What a trypsin-like serine protease asks of a small binder

The target is a trypsin-like serine protease, and the binder covers a shallow, mixed surface on it. Greasy patches, exposed backbone edges and a few acidic side chains lie close together there, so the binder needs a different kind of chemistry every few residues. The binder is a minibinder of 89 residues. It reaches the surface with one helix, a strand near its C-terminus and the loop that ends the chain.

Target sequence: MKIAKLLAAAAAAALLLMPANSATAAPAEDSTVHKNIAGGSTTSVSAAPFAAQVSFDAAGTRVGCAGSQISASWVITAKHCNSTSLRSVRLGSTYLQSGGTVRTVAARYASPMGDVLLLKLSAPHYGTYVGLSGSFPASGEAAKVYGWGYQSEGSGAMSYFLKAADVTVTGQGSDPSGGPTVTTRSRTGHTLNGDSGGPLIVNGKLTGVLSTSSILPAQNPSDYTGYTNDHASVARNLSWITSVSGVPGS
Starting binder sequence: MKTESFESGGFRQTVRVNPDNPFERNRLSREELRRKIEKFVKEVKKLKPEKNEEAIAKLLKKFLSEVNVPGITVSFVIKSGAVQVKRPV

Here is the predicted structure of the unmutated complex.
Amino acid sequence: MKIAKLLAAAAAAALLLMPANSATAAPAEDSTVHKNIAGGSTTSVSAAPFAAQVSFDAAGTRVGCAGSQISASWVITAKHCNSTSLRSVRLGSTYLQSGGTVRTVAARYASPMGDVLLLKLSAPHYGTYVGLSGSFPASGEAAKVYGWGYQSEGSGAMSYFLKAADVTVTGQGSDPSGGPTVTTRSRTGHTLNGDSGGPLIVNGKLTGVLSTSSILPAQNPSDYTGYTNDHASVARNLSWITSVSGVPGS
Amino acid sequence: MKTESFESGGFRQTVRVNPDNPFERNRLSREELRRKIEKFVKEVKKLKPEKNEEAIAKLLKKFLSEVNVPGITVSFVIKSGAVQVKRPV
Repeated sequence: MKIAKLLAAAAAAALLLMPANSATAAPAEDSTVHKNIAGGSTTSVSAAPFAAQVSFDAAGTRVGCAGSQISASWVITAKHCNSTSLRSVRLGSTYLQSGGTVRTVAARYASPMGDVLLLKLSAPHYGTYVGLSGSFPASGEAAKVYGWGYQSEGSGAMSYFLKAADVTVTGQGSDPSGGPTVTTRSRTGHTLNGDSGGPLIVNGKLTGVLSTSSILPAQNPSDYTGYTNDHASVARNLSWITSVSGVPGS
Repeated sequence: MKTESFESGGFRQTVRVNPDNPFERNRLSREELRRKIEKFVKEVKKLKPEKNEEAIAKLLKKFLSEVNVPGITVSFVIKSGAVQVKRPV
């Protein structure tokens, strides 16, 4: 039949263009098992130029948290990342522990009302900053999280590439400091250790600061929708953030 | 500071814990923490959370003393029967 010949010719042409010789843009799948943020996708600093690595040494090699650059001299992260060893942030890098610019921390300010920490950089870093959301997001809103944290509960290995995952806003919760959070349900991936302090992005704005998440099985599940994250609310901490950093909501 | 709160009636309930020591001591391995959380969740589910608030509070107090992890929060979604434990990440 004429239609069947056209469909076979199109399929044959696609097969000739695609086989093992094609330069695939698709990320390489882990050939062993999906044992490796859990799930989600690799991304880059071009998708999230404000993403920061928070390190417990001056050289930027002992990465333990993530953060977001909100102005030339200010990075926001989680209050529970405030160790006496916190020393530096890495900015403008896709890669764990390398690339971009390392800035030492000149001062740190802990929120009195939530799991939020402001870091003042010892020297400015000029780049693309994330705007601060002035509103608490509605239930059902799509959101993204970013980080270099663990890729599974079992392995405990951080990601060399910046990763992203899609989550859905489900309402309000509380962080360990007793502050208000945005609660999200995971969809394409889930936050794990080392992702704390990282951005929750809703409509292109920083809406939350990752605080806590539920525990996964040792092997990553095929469905993340049974797992949740809590993010310190930017909107509910905004007057304090602005008073310390000078960065207003938008 | 330690905060223990508990509500019933099929809505989300959250217990916040802020222990008096930092994150650097008396930590369980990740595997041990996961196993204790799973055991706790199973035990709470056996008790039909909306009808056994006092027994669940006792289980919660015991669990928190055993894990001694700063910033652990426990959420109950009694209406769906879901129980989740969250930790700083």

Everything below, poses and outcomes alike, comes from a computer model's judgment of the interface; nothing was measured in a laboratory.

In the starting design, the binder's Val89 sits among the target's Leu192, Asn193, Ser196 and Leu210, and its backbone pairs with the target's. Beside it, binder Lys86 forms a salt bridge with target Asp230, and binder Arg87 forms one with target Glu153. On the helix, binder Arg30 reaches target Tyr150 and Glu153, while Arg34 and Ile37 rest on target Ile215. His80 and Ser196 of the target belong to the catalytic machinery typical of this enzyme family.

What happens if the charges on the binder's last strand change? The first mutant carries Lys86 to Asp and Arg87 to His. Lys86 bridges to target Asp230 and lies against Ser213, Ser214 and Thr228. Arg87 bridges to Glu153, hydrogen-bonds Asn193 and pairs with Ser213 through its backbone. The modelled interaction gets weaker, and the template stays as it was. The model no longer places either residue with confidence. A likely reason is that Asp86 brings a negative charge towards the target's own Asp230, though the two edits can't be separated here.

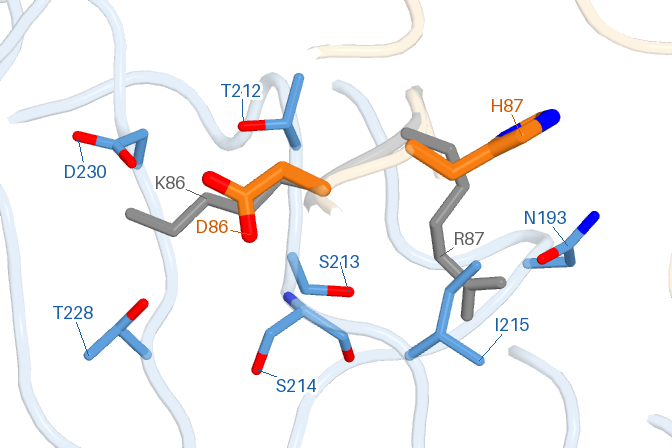
Binder edits Lys86 to Asp and Arg87 to His, with old side chains gray, new ones orange and target residues blue, including Ser213, Ile215, Thr228 and Asp230. Each close-up shows one of several predicted models, with close polar atoms joined by dashes; some don't hold up in repeat predictions, and the text doesn't count them.

Does the same strand need a neutral side chain at position 84? This mutant pairs Gln84 to Glu with Met1 to Ile. Gln84 hydrogen-bonds target Thr228 and the backbone of Gly226, while Met1 only grazes Ser177. The calculation sees hardly any difference, so the template is kept. Glu84 now makes slight contact with Thr228, and Ile1 has no lasting contact. The pose shifts: binder Arg16 and Thr73 gain target Pro176, while Val89 loses a backbone pairing with Ser211. These gains and losses may roughly cancel.

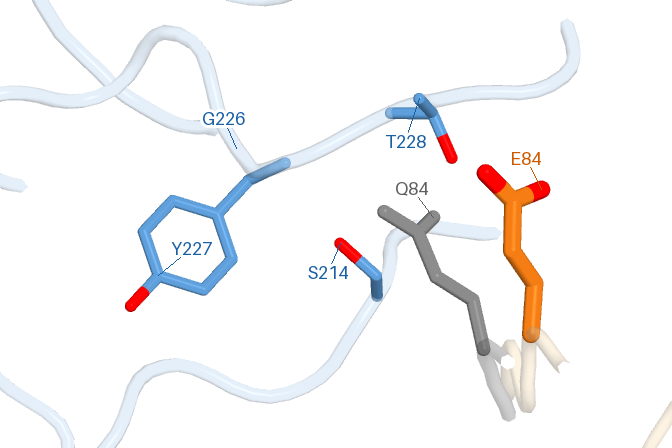
Binder edit Gln84 to Glu, near target residues Ser214, Gly226, Tyr227 and Thr228.

Can the helix manage with a slightly smaller residue against Ile215? Here Ile37 becomes Val, and Val17, on a strand away from the target, becomes Gln. Ile37 rests on target Ile215; Val17 touches nothing on the target. The mutant outperforms the template in silico and becomes the new template. Val37 still rests on Ile215, Gln17 is still clear of the target, and Lys86 loses its contact with Ser214. The contacts don't explain the gain.

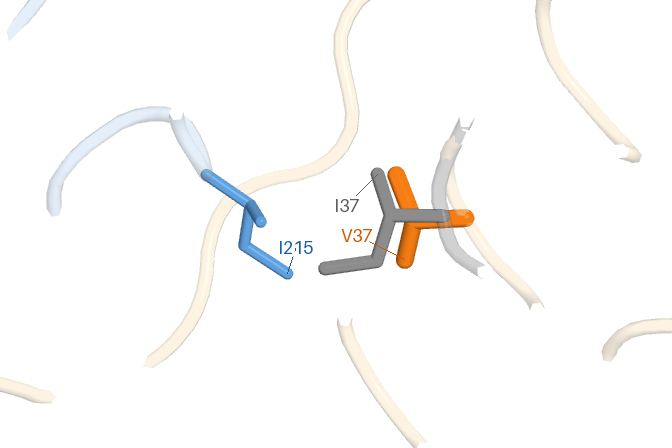
Binder edit Ile37 to Val beside target Ile215, with the old binder laid onto the new pose.

How much does the long side chain of Arg87 matter? The next mutant cuts it back with Arg87 to Ala and also changes Val74 to Asp. In the template, Arg87 bridges to target Glu153, hydrogen-bonds Asn193 and the backbone of Ser214, and lies on Ile215. Val74 has no target contact. The pair is disfavored by the calculation, and the template stands. Neither new residue is placed with confidence. Alanine has no charge to offer Glu153, which may account for part of the loss, but Val74 to Asp could contribute too.

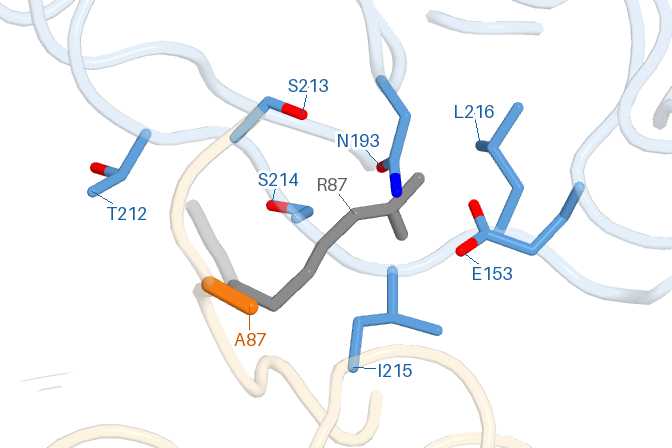
Binder edit Arg87 to Ala, near target residues Glu153, Asn193, Ser214 and Ile215.

Do residues that never meet the target matter? Leu64 to Val trims a side chain in the second helix, and Pro70 to Met changes a loop. Neither old residue touches the target. The mutant underperforms in silico, so the template remains. The model also loses confidence in where both residues sit. With no contacts to compare, the interface offers no explanation.

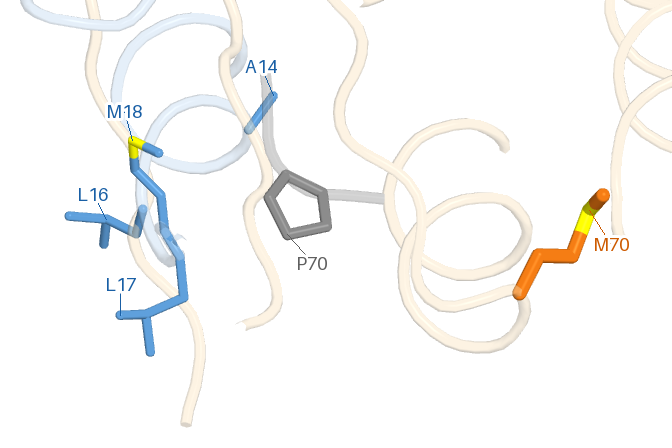
Binder edit Pro70 to Met, with the variant laid onto the template's pose and target residues Ala14, Leu16, Leu17 and Met18 drawn.

Could position 73 be put to work with a greasier side chain? This mutant combines Thr73 to Ile with Phe6 to Leu. In the template neither residue has a steady contact with the target. The modelled interaction gets stronger, and both edits are carried forward. Ile73 now lies against target Asp175 and Pro176, while Leu6 remains clear. Arg30 gains a hydrogen bond to the backbone of Ser152, and Lys86 regains Ser214 but gives up Thr228. Greasy Ile probably suits Pro176 better than polar Thr does, although the part played by Leu6 is unknown.

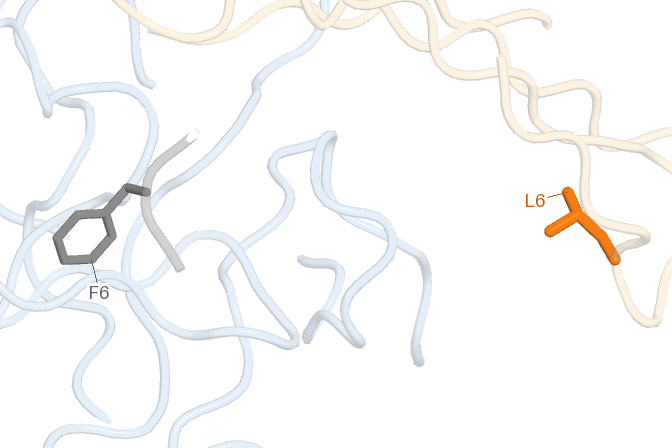
Binder edit Phe6 to Leu, with the old binder laid onto the new pose and no target residue close enough to be drawn.

Is there room for an aromatic ring where the helix meets Ile215? Val37 to Phe tests that, alongside Arg12 to Ser. Val37 rests on target Ile215, and Arg12 has no steady target contact. The calculation disfavors this mutant heavily, and the template is unchanged. Neither residue is placed with confidence. Phe is much larger than Val and may crowd this spot, but losing Arg12 could matter as well.

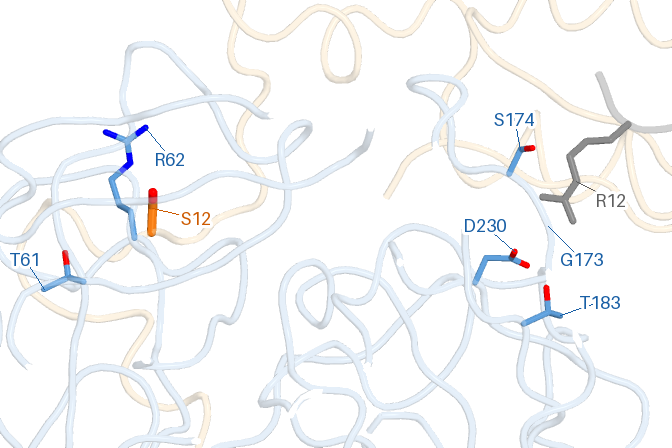
Binder edit Arg12 to Ser, with the variant laid onto the template's pose near target residues Thr61, Arg62, Gly173, Ser174, Thr183 and Asp230.

What does Arg30 contribute from the helix? One mutant replaces it with Pro and also changes Pro88 to Ile. Arg30 lies on target Tyr150, Gly154, Ser155 and Asn193 and hydrogen-bonds the backbones of Ser152 and Ser155. Pro88 touches His80 and Thr212. The interaction is modelled as weaker, so the template holds. Pro30 keeps only glancing contact with Tyr150, Glu153 and Asn193, while Ile88 keeps His80 but not Thr212. Binder Phe23 gains target Phe56, and Val89 loses Ser213. Proline's side chain can't form hydrogen bonds, which probably hurts beside this polar stretch.

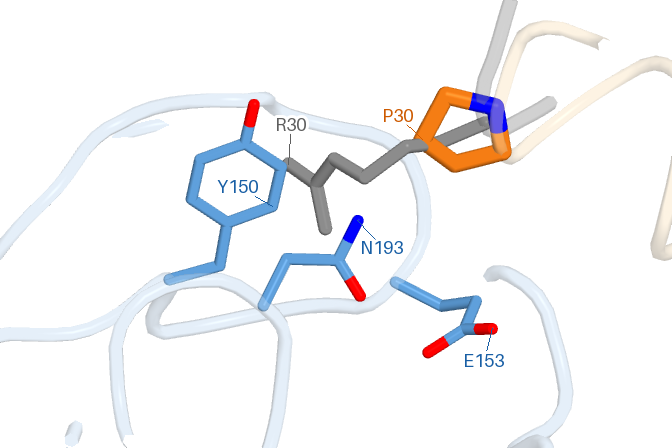
Binder edit Arg30 to Pro, near target residues Tyr150, Glu153 and Asn193, with the old binder laid onto the new pose.

What if position 30 stays polar but becomes shorter? Arg30 to Asn is tried with the same Pro88 to Ile, against the same template contacts. The model rates this mutant about level with the template, which is retained. Asn30 touches Glu153 and hydrogen-bonds Asn193, and Ile88 again keeps only His80. Binder Arg34 gains a salt bridge with Glu153, though Val37 loses Ile215. The two mutants differ only at position 30, so in this setting Asn is predicted to serve better than Pro. A polar side chain is the likely difference.

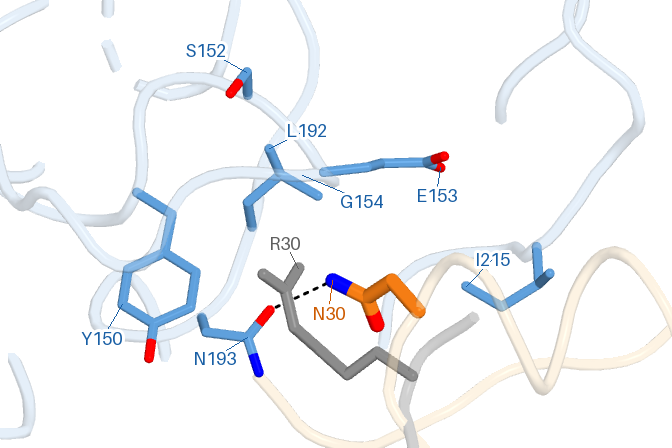
Binder edit Arg30 to Asn, near target residues Tyr150, Ser152, Glu153, Gly154, Leu192, Asn193 and Ile215.

Do small changes in bulk matter at the edges? Glu38 to Gly strips a helix side chain that just brushes target Pro217 and Ala218. Val85 to Ile enlarges a strand residue whose backbone pairs with target Ile215. The mutant falls behind the template in the calculation and is set aside. Gly38 brushes Pro217 alone, and Ile85 keeps the backbone pairing. Elsewhere, Arg30 loses its bond to the backbone of Ser152, and Gln84 loses Thr228. Those lost polar contacts fit the weaker result, but neither edit can be singled out.

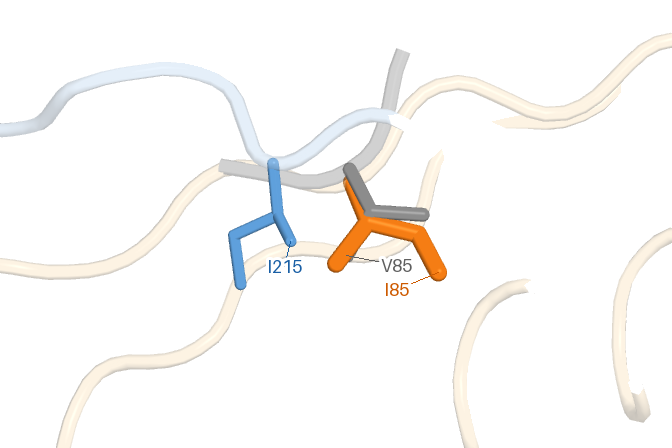
Binder edit Val85 to Ile beside target Ile215.

Can the greasy side of the helix accept a charge? Leu33 to Arg asks this directly, while Ile73 to Leu reshapes a side chain without changing its character. Leu33 lies on target Ile215, and Ile73 on Asp175 and Pro176. The modelled interaction gets much weaker, leaving the template in place. Arg33 has little contact with Ile215, Leu73 keeps Asp175 but loses Pro176, and Lys86 loses Ser214. A charged side chain is probably a poor partner for greasy Ile215, though Leu73 may add to the loss.

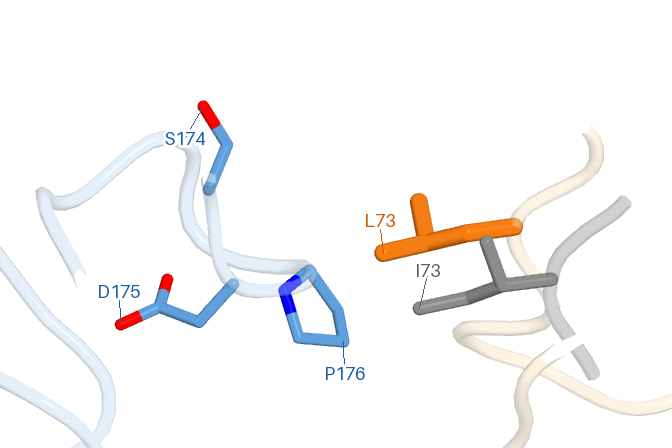
Binder edit Ile73 to Leu, near target residues Ser174, Asp175 and Pro176, with the old binder laid onto the new pose.

Does the helix need both of its arginines? Arg30 to Lys keeps a positive charge, whereas Arg34 to Thr removes one. Arg30 makes the contacts already described, and Arg34 lies across target Glu153, Ile215, Pro217 and Ala218. The template is favored over this mutant by the calculation. Lys30 still touches Tyr150 and Glu153 and hydrogen-bonds Asn193, but Thr34 only skims Ile215 and Leu216. Binder Pro22 gains Ser83. Thr is smaller than Arg and covers less, which may be the main cost.

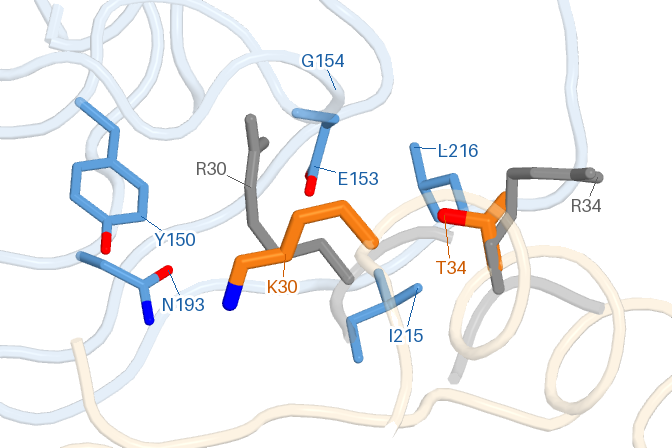
Binder edits Arg30 to Lys and Arg34 to Thr, near target residues Tyr150, Glu153, Gly154, Asn193, Ile215 and Leu216, with the old binder laid onto the new pose.

Will a larger greasy residue do at the end of the chain? Val89 to Leu is joined by Glu38 to Ala. Val89 touches Leu192, Asn193, Ser196, Leu210, Thr212 and Ser213, and its backbone pairs with Gly194, Asp195, Ser196 and Ser211. Glu38 just brushes Pro217 and Ala218. The outcome is close to even, and the template is kept. Leu89 gains Thr191 and still meets Leu192 and Leu210, but its backbone pairing shrinks to Gly194. Arg34 picks up a salt bridge with Glu153. Greasy contact is largely preserved, which may offset the lost pairing.

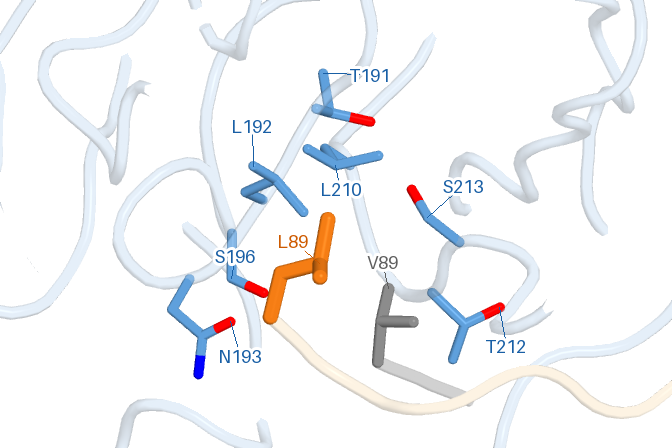
Binder edit Val89 to Leu, near target residues Thr191, Leu192, Asn193, Ser196, Leu210, Thr212 and Ser213.

How do two changes of polarity, far apart, combine? Arg30 to Gln removes a charge from the helix, and Ile73 to Arg adds one beside Pro176. Arg30 holds its usual contacts around Tyr150, and Ile73 lies on Asp175 and Pro176. This mutant underperforms in silico and isn't carried forward. Gln30 keeps only Tyr150. Arg73 hydrogen-bonds the backbone of Ser174 but leaves Asp175 and Pro176. Binder Pro22 gains Phe56, and Phe23 gains Gly64. Losing the greasy contact with Pro176 is a plausible cause, but Gln30 could share the blame.

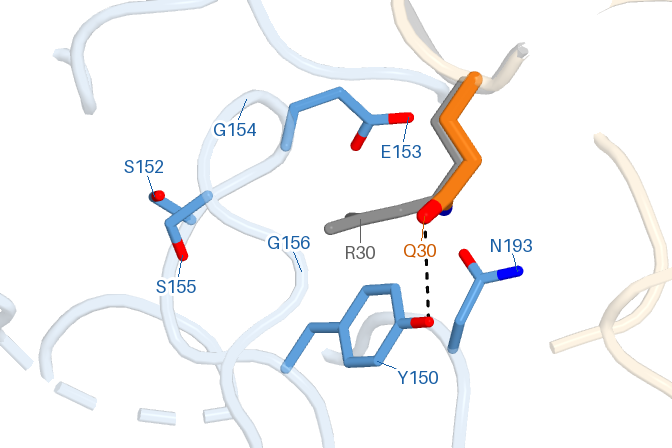
Binder edit Arg30 to Gln, near target residues Tyr150, Ser152, Glu153, Gly154, Ser155, Gly156 and Asn193.

Can aromatic rings replace Ile73 and Lys86? This mutant has Ile73 to Phe and Lys86 to His. Ile73 covers Asp175 and Pro176; Lys86 bridges to Asp230 and touches Ser213 and Ser214. The calculation rates the pair below the template, which stays. Phe73 moves to Thr212. His86 hydrogen-bonds Thr212, Thr228 and Asp230 and touches more residues than Lys86 did, yet the salt bridge is gone. Histidine is mostly uncharged at neutral pH, so a weaker attraction to Asp230 may outweigh the added contacts, with the loss at position 73 also possible.

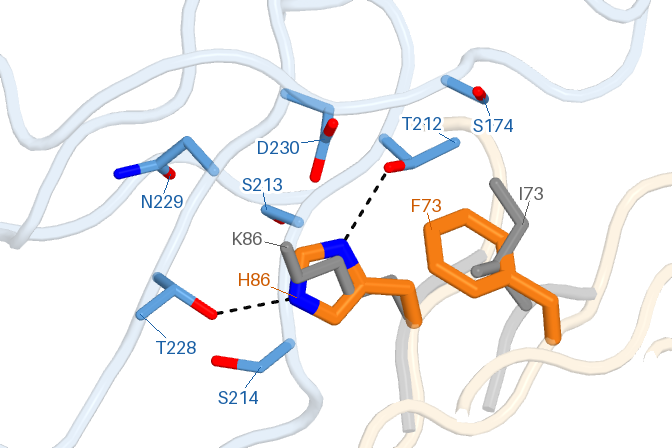
Binder edits Lys86 to His and Ile73 to Phe, near target residues Ser174, Thr212, Ser213, Ser214, Thr228, Asn229 and Asp230.

Would a polar side chain suit the end of the chain? Val89 to Gln comes with Arg12 to His, a position without steady target contact. Val89 has the greasy contacts and backbone pairing listed above. The modelled interaction gets weaker, and the template survives. Gln89 gains a hydrogen bond to the backbone of Asn193 and keeps Leu192, but loses Leu210 and the pairing with Asp195. Arg30 gains a salt bridge with Glu153, while Arg87 loses Asn193. Polar Gln is probably less at home than Val beside Leu210, though His12 can't be excluded.

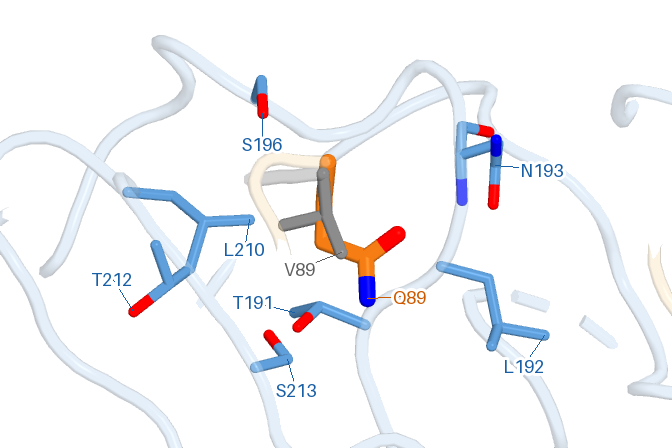
Binder edit Val89 to Gln, near target residues Thr191, Leu192, Asn193, Ser196, Leu210, Thr212 and Ser213.

What can an aromatic residue do near His80? Pro22 to Tyr places one in a loop that only brushes target His80, and Arg30 to Gln returns, this time with Ile73 intact. Arg30 still spans Tyr150, Gly154, Ser155 and Asn193. The mutant outperforms the template by a wide margin in silico, and both edits are carried forward. Tyr22 now rests on His80. Gln30 touches Tyr150, Glu153 and Asn193 and hydrogen-bonds the backbones of Ser152 and Glu153. Binder Arg16, Pro19 and Phe23 gain Asp175, Pro176 and Phe56, while Arg34 loses Pro217 and Ala218. Contact between Tyr22 and the aromatic ring of His80 is a likely help, but the edits weren't tested apart.

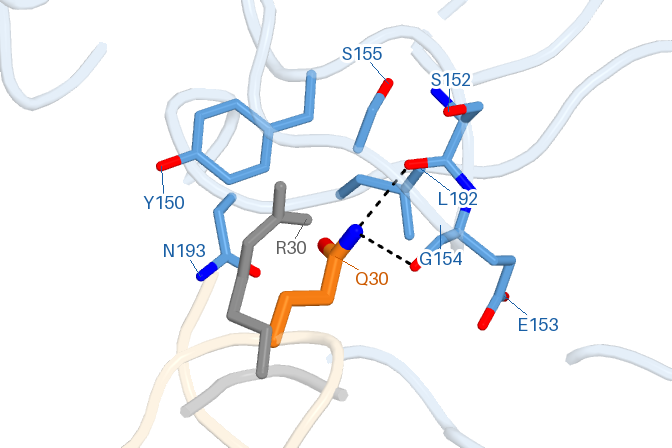
Binder edit Arg30 to Gln, near target residues Tyr150, Ser152, Glu153, Gly154, Ser155, Leu192 and Asn193.

That last mutant is the best design overall, and its interaction is predicted to be far stronger than the starting design's. It differs from the start by Phe6 to Leu, Val17 to Gln, Pro22 to Tyr, Arg30 to Gln, Ile37 to Val and Thr73 to Ile.

Best binder sequence: MKTESLESGGFRQTVRQNPDNYFERNRLSQEELRRKVEKFVKEVKKLKPEKNEEAIAKLLKKFLSEVNVPGIIVSFVIKSGAVQVKRPV

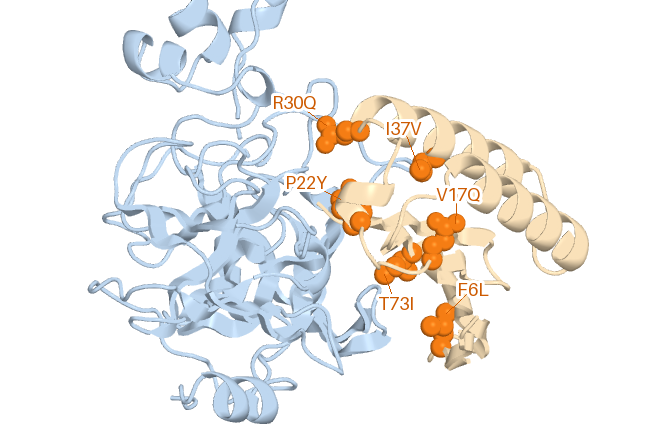
The whole final complex, with the target pale blue, the binder pale orange and the side chains that differ from the start shown as orange spheres.

So what does this target want from a binder? Around target Leu192 and Leu210, the predictions favor a greasy residue at binder position 89: Val is kept, Leu comes out about even, and Gln falls behind. Against target Ile215, they favor Leu at 33 and Val or Ile at 37, with a charge at 33 or a bulky Phe at 37 best avoided. Beside Pro176, Ile at 73 does best, since mutants with Leu, Arg or Phe there all lose ground.

Charge matters on the last strand. Lys86 suits Asp230, and mutants with Asp or His there are disfavored. Arg87 is best kept, as those with His or Ala do worse. At position 30, near Tyr150 and Glu153, a polar side chain looks useful and Pro looks poor, but Gln appears in both a weaker mutant and the strongest one, so its partners matter. Tyr22 over His80 looks promising.

Most of these edits came in pairs, so each lesson about a single residue is provisional. Residues far from the target deserve care too, because the mutant changing Leu64 and Pro70 weakens the prediction without altering any steady target contact.